# Design review: an antibody Fv against a bacterial STAS/SEC14 domain-containing protein

Target sequence: MPITSHIDKAKDLTIFKVTGVLSFDIALPVVKAFYDGDPTMHVLWDLTDTTDVQFTSEEVLSIVRFKPRYEGKRDLGKTAFVAQKDVLFGLSRMFEIQSGIEEAPYPIMVFRSLYEAHQWLDES

Starting Fv, with heavy and light chains each numbered sequentially: VH: EVQLVESGGGLVQPGGSLRLSCAASGFTIKNDIMHWVRQAPGKGLEWVASIVPFFDSTSYADSVKGRFTISADTSKNTAYLQMNSLRAEDTAVYYCAREPIFVTDIPSMVYWGQGTLVTVSS VL: DIQMTQSPSSLSASVGDRVTITCRASQSNYNGLAWYQQKPGKAPKLLIYSPFGPQSGVPSRFSGSRSGTDFTLTISSLQPEDFATYYCQQIYHRNNTFGQGTKVEIK

In silico complex, binder last:
Amino acid sequence: MPITSHIDKAKDLTIFKVTGVLSFDIALPVVKAFYDGDPTMHVLWDLTDTTDVQFTSEEVLSIVRFKPRYEGKRDLGKTAFVAQKDVLFGLSRMFEIQSGIEEAPYPIMVFRSLYEAHQWLDES
Amino acid sequence: EVQLVESGGGLVQPGGSLRLSCAASGFTIKNDIMHWVRQAPGKGLEWVASIVPFFDSTSYADSVKGRFTISADTSKNTAYLQMNSLRAEDTAVYYCAREPIFVTDIPSMVYWGQGTLVTVSS
Amino acid sequence: DIQMTQSPSSLSASVGDRVTITCRASQSNYNGLAWYQQKPGKAPKLLIYSPFGPQSGVPSRFSGSRSGTDFTLTISSLQPEDFATYYCQQIYHRNNTFGQGTKVEIK
């Protein structure tokens, strides 16, 4: 309910729109269900209507380290985050950075606008 | 005003050790990424090490791995580069740089110190 | 690790010229690429981070573009203050490799 999903089959893209507070307890089941199902190549986390974020650094690390269990399901798949508020942007950037340090197999980028994110997702 | 001031450079013999400091003001290093980048005389830029104090995560260039240690003291708002087993090829100006995370700035090494010279010579 | 091959290593140009500097990544990647300007005796200054474009306060004559693993910095009309060395950089946070640099000399 705080996270709704939409699949754009033409773009092989799932959009998770978050309203209200984003937390580990809300995000992790959504991430699990996405990977346990038939995941799309690309993912967009739309945080433009998100009011707050409640993650510890340990919880962020837990999600960073969780995704490698599903290696191969999204070959070369892009993950985009869109956030306007500084705290949401910063936490998304921390996830991107640590994922890179731990050699996540798919590109992650954080944007302030949906337009920029879709441009990046649409690049070949 | 964001400022980064490096210190601790100097002349050292091969095999010696030196510790560089990067005192930060105008922001809190816990919320950003701190980098060390070096430049040998007449040469290009070489990334050396990075730290993410939020996670206490570090990364190193292969040329320094095992010899250099980056650290941060968030209570002093200062990043450090401990350099051991120094070699002549480590001779360079050492810059610290800040990558802002929680602001609207472009996610890159936006703020740089003026550098401190390390000379490794017998 | 990704290697950045920057070309040319140096160039001479006149005020008003269009200048193009190219940086090629050794592997395909989806992360952005930074362009820095460095003047003698000074720290580097960030100009552009692709795909976001130029930093606030960077003159509009500076632009960046990408085609596959090739990234281009363009100065549309070279000015006397653009005499400097330019570096590209990939930022992966595990490995943050710089290109070798391009020295731009104004003639």
């Amino acid at each position: 309910m705080p996270i709704t999903s939409h699949i754009d089959k033409a773009k092989d893209l799932t959009i998770f729109k978050v309203t209200g507070v984003l937390s580990f307890d809300i995000a992790l089941p959504v991430v699990k269900a996405f990977y346990d199902g038939d995941p799309t190549m690309h993912v967009l986390w739309d945080l433009t209507d998100t009011t707050d974020v409640q993650f510890t650094s340990e919880e962020v690390l837990s999600i960073v380290r969780f995704k490698p269990r599903y290696e191969g399901k999204r070959d070369l798949g892009k993950t985009a985050f869109v956030a306007q508020k500084d705290v949401l942007f910063g936490l998304s950037r921390m996830f991107e950075i640590q994922s890179g340090i731990e050699e996540a197999p798919y590109p992650i980028m954080v944007f302030r606008s949906l337009y920029e994110a879709h441009q990046w997702l649409d690049e070949s | 005003e964001v400022q980064l001031v490096e210190s601790g450079g100097g002349l050292v013999q091969p095999g010696g050790s030196l510790r560089l400091s990067c005192a930060a003001s105008g922001f809190t290093i816990k919320n950003d990424i701190m980098h060390w980048v070096r430049q040998a005389p007449g040469k290009g830029l070489e990334w050396v090490a990075s730290i993410v104090p939020f996670f206490d995560s570090t990364s190193y260039a292969d040329s320094v791995k095992g010899r250099f240690t980056i650290s941060a003291d968030t209570s002093k708002n200062t990043a450090y580069l401990q350099m051991n087993s120094l070699r002549a090829e480590d001779t360079a100006v050492y810059y610290c740089a800040r990558e802002p995370i929680f602001v609207t700035d472009i996610p890159s090494m936006v703020y740089w110190g003026q550098g401190t010279l390390v000379t490794v010579s017998s | 690790d990704i290697q950045m091959t920057q070309s040319p290593s140096s160039l001479s140009a006149s005020v008003g010229d269009r200048v193009t500097i190219t940086c090629r990544a050794s592997q395909s990647n989806y992360n952005g690429l930074a362009w820095y300007q460095q003047k003698p005796g000074k720290a580097p200054k960030l100009l552009i981070y692709s795909p976001f474009g130029p930093q606030s306060g960077v003159p509009s004559r500076f632009s960046g573009s990408r085609s596959g693993t090739d990234f281009t910095l363009t100065i549309s009309s070279l000015q006397p203050e653009d005499f400097a060395t330019y570096y590209c950089q990939q930022i992966y946070h595990r490995n943050n490799t710089f290109g070798q640099g391009t020295k731009v000399e104004i003639k």

All structures and binding outcomes here were computed, and none was measured.

Mutant 1. Heavy S57N (CDR-H2) came with light N31S and G32P (CDR-L1). Heavy S57 had hydrogen-bonded to target Q98, while the light residues grazed target I108 and M109, respectively. Predicted binding deteriorated sharply, and the starting design remained the current lead. Heavy N57 kept the bond and reached target I101, light P32 rested on M109, and light S31 lost contact. These small shifts did not explain the drop.

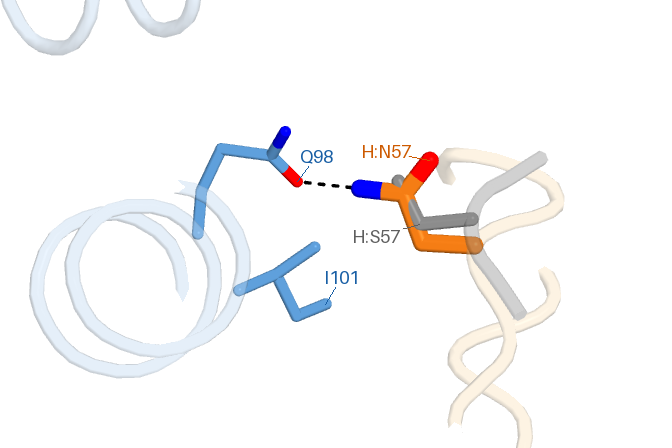
Heavy S57N near target Q98 and I101, with the old side chain gray, the new one orange and the target blue. These views use one predicted model apiece and draw its polar contacts as dashes; a bond that most other predictions lack is treated as absent in the text.

Mutant 2. Heavy V52L and F54I (CDR-H2) accompanied light Y92G (CDR-L3). Heavy V52 had skirted target M94, I97 and I101, heavy F54 lay against target S57 and M94, and light Y92 brushed target G100 and I101. The result was predicted affinity parity, so the lead stood. Heavy L52 settled onto I97, while heavy I54 retained only M94. Gains and losses in hydrophobic packing may have cancelled.

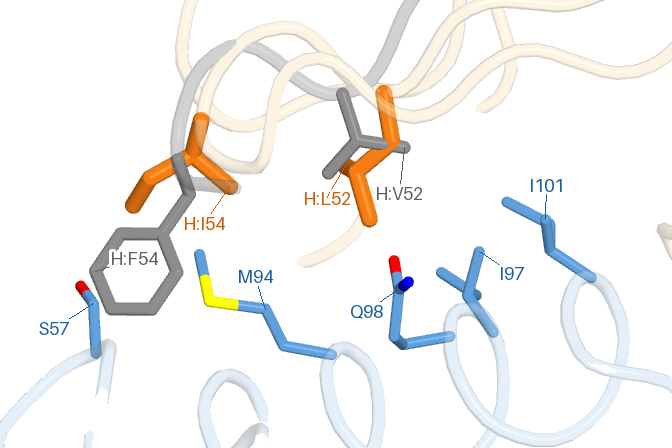
Heavy F54I and V52L beside target S57, M94, I97, Q98 and I101.

Mutant 3. The substitutions were heavy I33L (CDR-H1) and F55L (CDR-H2). I33 had contacted target I97, and F55 covered target S57, V60, L61, M94 and Q98. The pair presumably made a binder superior to the current lead, and was carried forward. Both leucines kept their predecessors' partners, and heavy V52 closed onto M94. Leucine may have fitted this largely nonpolar helical surface better, though neither substitution was tested alone.

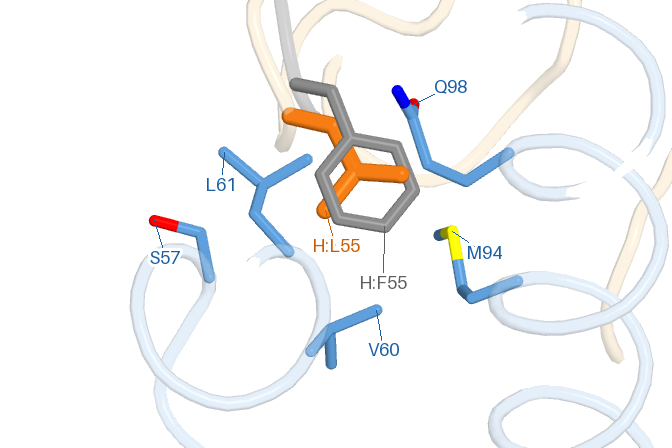
Heavy F55L against target S57, V60, L61, M94 and Q98.

Mutant 4. Heavy E99M and I101F (CDR-H3) joined light Y49D (framework). Heavy E99 had formed a salt bridge with target R93, heavy I101 sat on target G90, R93, M94 and I97, and light Y49 grazed target M109. The mutant showed a large predicted affinity loss and was dropped. It could not be placed reliably on the target. Losing the charge pair or crowding the helix with a ring could have been responsible.

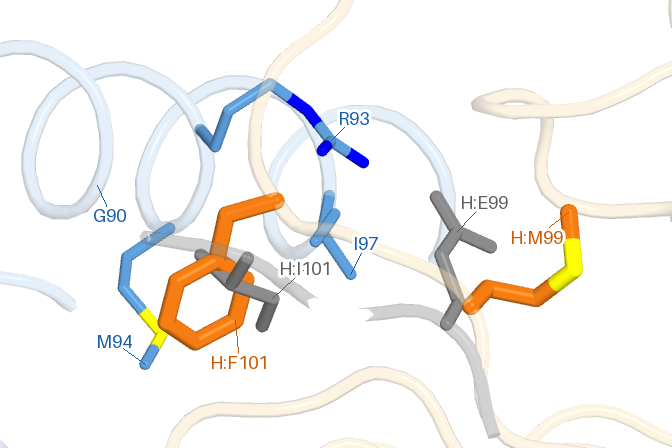
Heavy I101F and E99M, overlaid on the earlier pose, near target G90, R93, M94 and I97.

Mutant 5. Heavy P100L (CDR-H3) came with light Y30S (CDR-L1) and F52G (CDR-L2). The proline had brushed target R93, the tyrosine leaned on target P107, and the phenylalanine covered target M109 and F111. Modelled binding deteriorated, leaving the lead unchanged. Both shortened light residues lost contact, although heavy D105 gained target F89. Removing the rings probably left a hydrophobic patch uncovered.

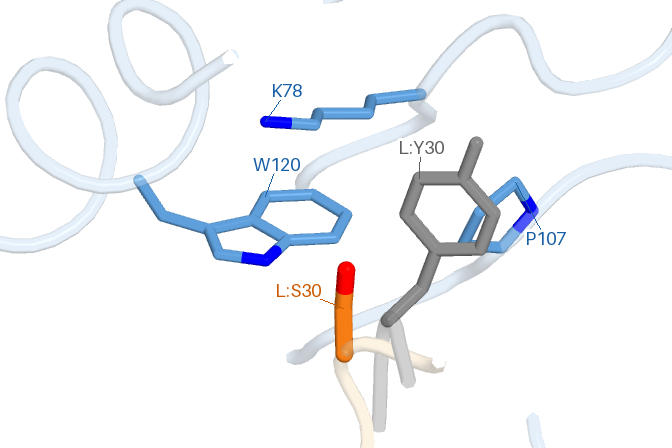
Light Y30S near target K78, P107 and W120.

Mutant 6. Heavy V52S, F54G and S59T all lay in CDR-H2. V52 and F54 had shared target M94, F54 also met target S57, and S59 skirted target I101. The computed affinity loss was large, and the mutant was discarded. No dependable binding arrangement emerged. Since leucine at 52 and isoleucine at 54 had been tolerated, stripping nonpolar bulk from around M94 was the likely cause.

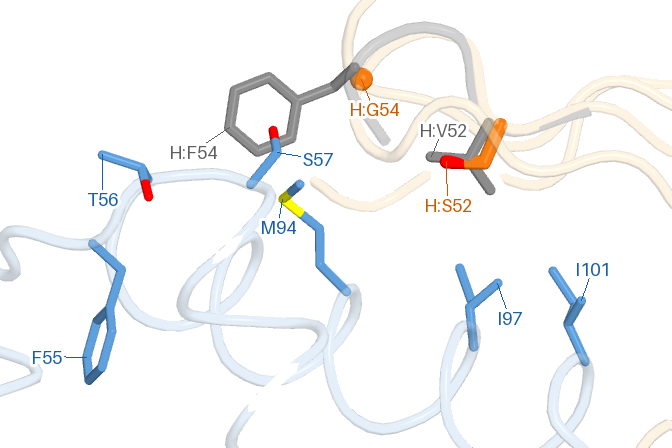
Heavy F54G and V52S near target S57, M94, I97 and I101.

Mutant 7. Heavy F102S (CDR-H3) accompanied light Y49L (framework) and Y92E (CDR-L3). Heavy F102 had lain across target V87, G90 and M94, light Y49 grazed target M109, and light Y92 had no persistent partner. This binder was expected to be far inferior to the current lead and was set aside. Its position on the target was uncertain. Serine probably could not replace a ring lying over the flat spot that glycine leaves on a helix.

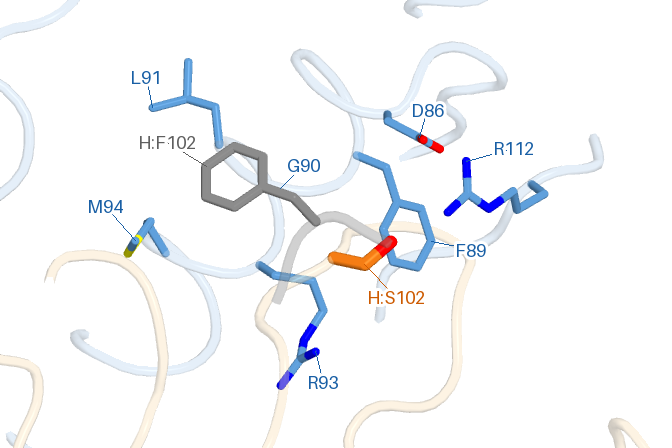
Heavy F102S, overlaid on the earlier pose, near target F89, G90, L91 and M94.

Mutant 8. Heavy F102L was combined with light N31D and Y92S. Heavy F102 had covered target V87, G90 and M94, light N31 brushed target I108 and M109, and light Y92 was unengaged. Predicted binding fell steeply, and the lead stayed. Heavy L102 retained only G90, light D31 lost contact, and heavy D105 lost its salt bridge to target R112. Leucine may have been too small to anchor CDR-H3, though the light substitutions could have contributed.

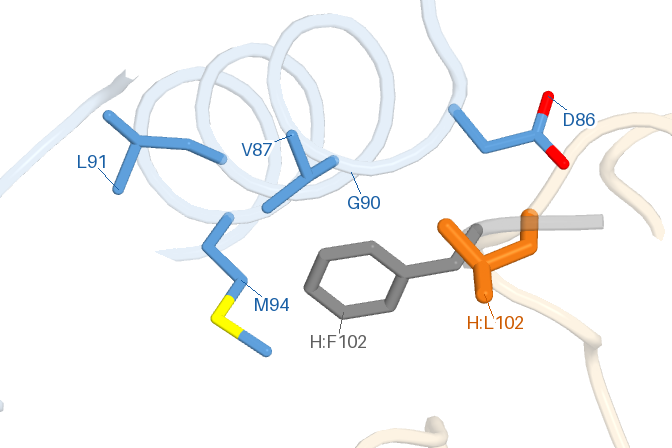
Heavy F102L beside target V87, G90, L91 and M94.

Mutant 9. Heavy L33N (CDR-H1) joined heavy I101P and D105E (CDR-H3). L33 had touched target I97, heavy I101 sat on target G90, R93, M94 and I97, and D105 paired with target R112. A large predicted affinity loss followed, and none was kept. The complex could not be modelled with confidence. A polar amide facing I97, a proline constraining the loop and a longer acid were all plausible causes.

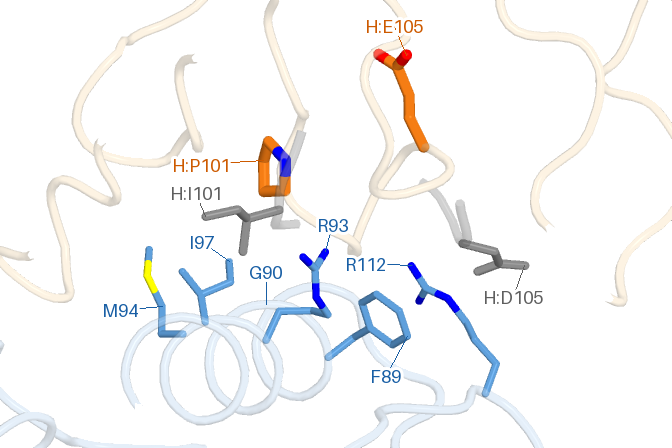
Heavy I101P and D105E, overlaid on the earlier pose, near target G90, R93, M94, I97 and R112.

Mutant 10. Heavy V52L and S57G came with light G32R. Heavy V52 had contacted target M94, heavy S57 hydrogen-bonded to target Q98, and light G32 grazed target M109. The mutant was presumably superior to the current lead, which it replaced. Heavy L52 spanned M94 and target I97, light R32 lay against M109, and heavy G57 gave up the hydrogen bond. Added packing may have outweighed that bond, but M109 contact alone had not rescued mutant 1.

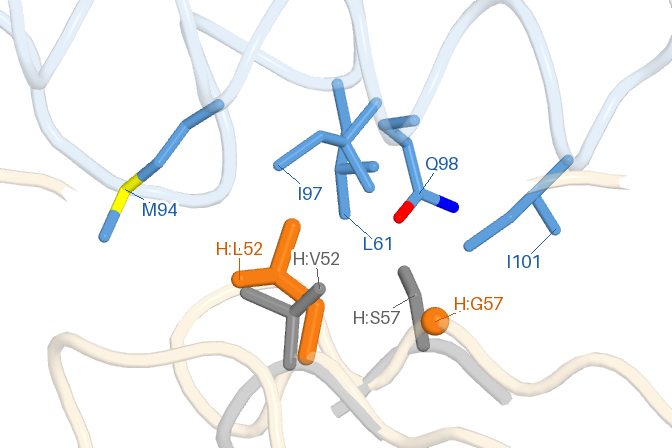
Heavy V52L and S57G near target M94, I97, Q98 and I101.

Mutant 11. Heavy V103G and P107I (CDR-H3) accompanied light P51A (CDR-L2). Of the old residues, only heavy P107 had reached the target, brushing R93. Predicted binding improved, and this became the current lead. Heavy I107 pressed against R93, heavy G103 skirted target D86, and light A51 stayed clear. The backbone of heavy T104 gained a hydrogen bond to target R112, suggesting that a more flexible loop had settled closer.

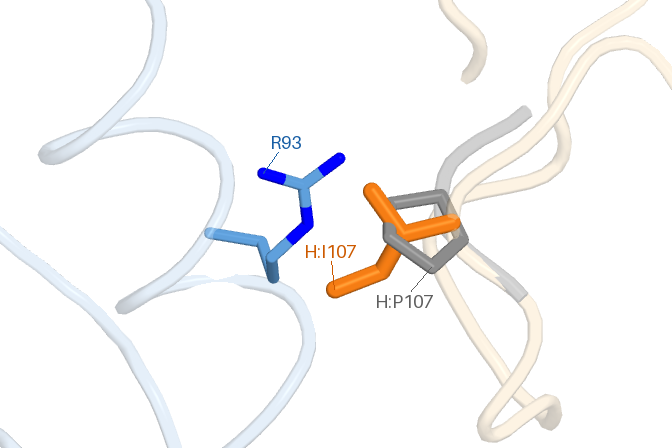
Heavy P107I beside target R93.

Mutant 12. Heavy G103W joined light R32K (CDR-L1) and R94K (CDR-L3). Heavy G103 had grazed target D86. Light R32 had contacted target M109 and formed a salt bridge with target E96, despite the nearby positive charge of target R93, while light R94 lay along target G100, I101 and E103. The result was a predicted affinity loss, so the lead held. Heavy W103 gained packing on D86 and target V87, plus a backbone hydrogen bond. However, light K32 lost E96, and light K94 kept only E103, now as a salt bridge. Arginine's longer reach and broader tip may have mattered.

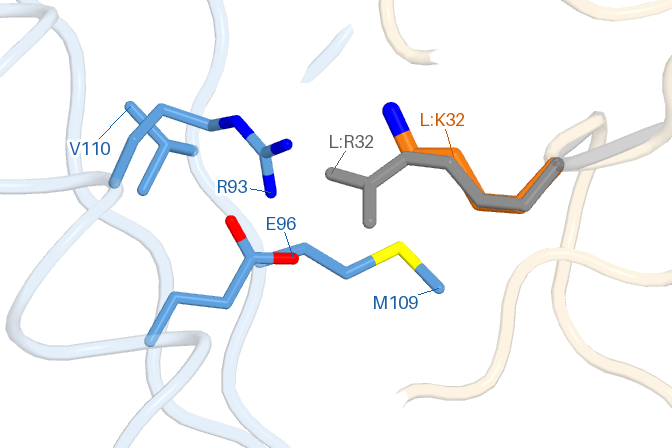
Light R32K near target R93, E96, M109 and V110.

Mutant 13. The substitutions were heavy L55K and I101L. L55 had covered target S57, V60, L61, M94 and Q98, and heavy I101 sat on target G90, M94 and I97. This binder was presumably inferior to the current lead and was not kept. K55 largely withdrew and L101 lost G90, although heavy F102 gained target L91 and light Y30 gained target Q119. A charged side chain probably suited the nonpolar patch poorly.

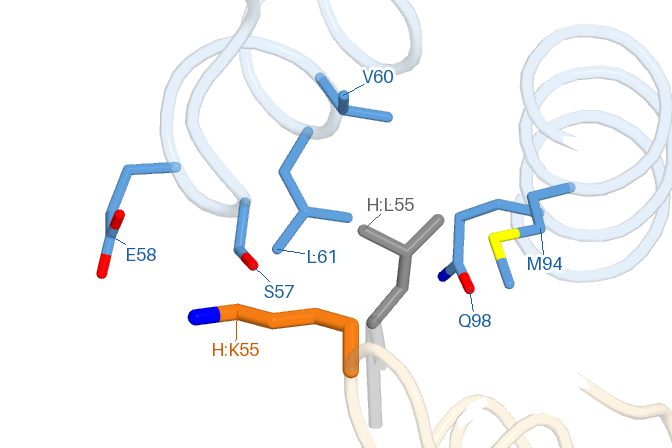
Heavy L55K near target S57, V60, L61, M94 and Q98.

Mutant 14. Heavy E99K, I101Y and D105S all lay in CDR-H3. The acids had paired with target R93 and R112, respectively, and the isoleucine contacted target G90, M94 and I97. Modelled binding deteriorated greatly, and the lead remained. No trustworthy complex was obtained. Likely reasons were the loss of both acids, lysine's repulsion of R93 and tyrosine's bulk.

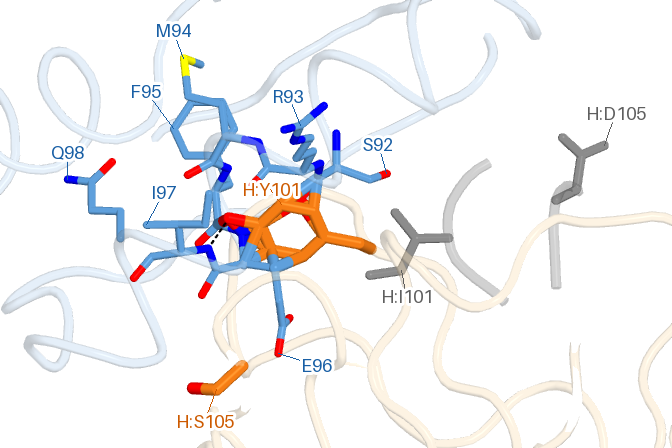
Heavy I101Y and D105S near target R93, M94 and I97.

Mutant 15. Heavy T104G (CDR-H3) came with light H93Y (CDR-L3). The threonine's backbone had hydrogen-bonded to target R112, and the histidine touched target G100. The prediction was affinity parity, and the lead was retained. Heavy G104 preserved the bond, which needed no side chain. Light Y93 traded G100 for packing on target I97 and a hydrogen bond to target R93, apparently without net benefit.

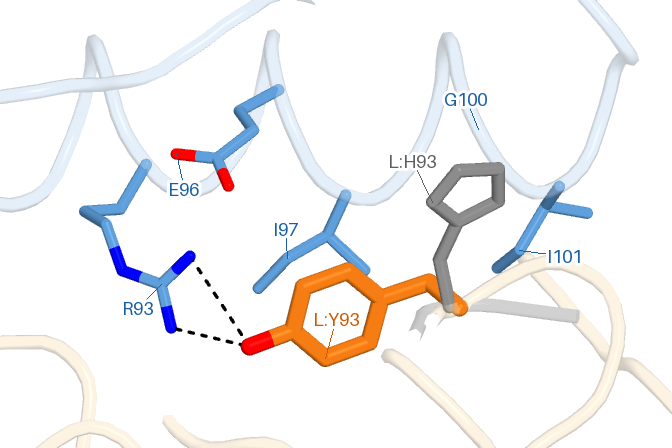
Light H93Y near target R93, I97 and G100.

The best design was mutant 11, predicted to bind far better than the start through a confidently modelled interface. It carried heavy I33L, V52L, F55L, S57G, V103G and P107I, with light G32R and P51A.

Final sequence: VH: EVQLVESGGGLVQPGGSLRLSCAASGFTIKNDLMHWVRQAPGKGLEWVASILPFLDGTSYADSVKGRFTISADTSKNTAYLQMNSLRAEDTAVYYCAREPIFGTDIISMVYWGQGTLVTVSS VL: DIQMTQSPSSLSASVGDRVTITCRASQSNYNRLAWYQQKPGKAPKLLIYSAFGPQSGVPSRFSGSRSGTDFTLTISSLQPEDFATYYCQQIYHRNNTFGQGTKVEIK

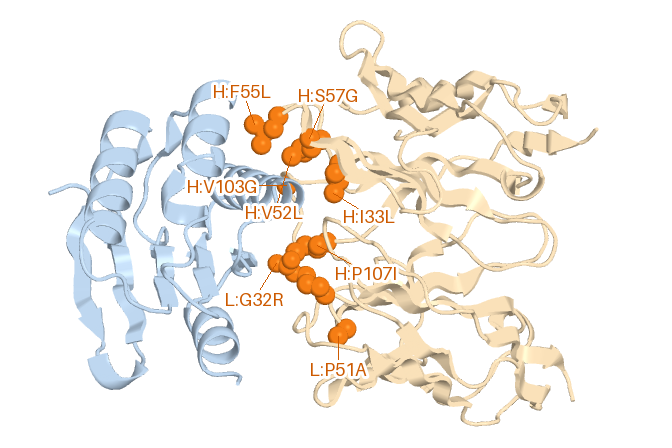
The final complex, with the target pale blue, the binder pale orange and substituted side chains as orange spheres.

Because substitutions always came in groups, the preferences at single positions were inferences. The predictions favored nonpolar cover for the target's helical face around M94 and I97: leucines at heavy 33, 52 and 55, a sizeable hydrophobe at heavy 54, and isoleucine at heavy 101 and phenylalanine at heavy 102 over target G90. Around that core, they favored acids at heavy 99 and 105 for target R93 and R112, isoleucine at heavy 107 against R93, and arginines at light 32 and 94 toward target E96 and E103. Light Y30 covered target M109, F111 and W120, and light R66 paired with target E123. Heavy 104 and light 93 tolerated change. The predictions argued against small polar or charged residues in the core, stripping the light chain's rings at 30 and 52, and replacing heavy E99, I101, F102 or D105.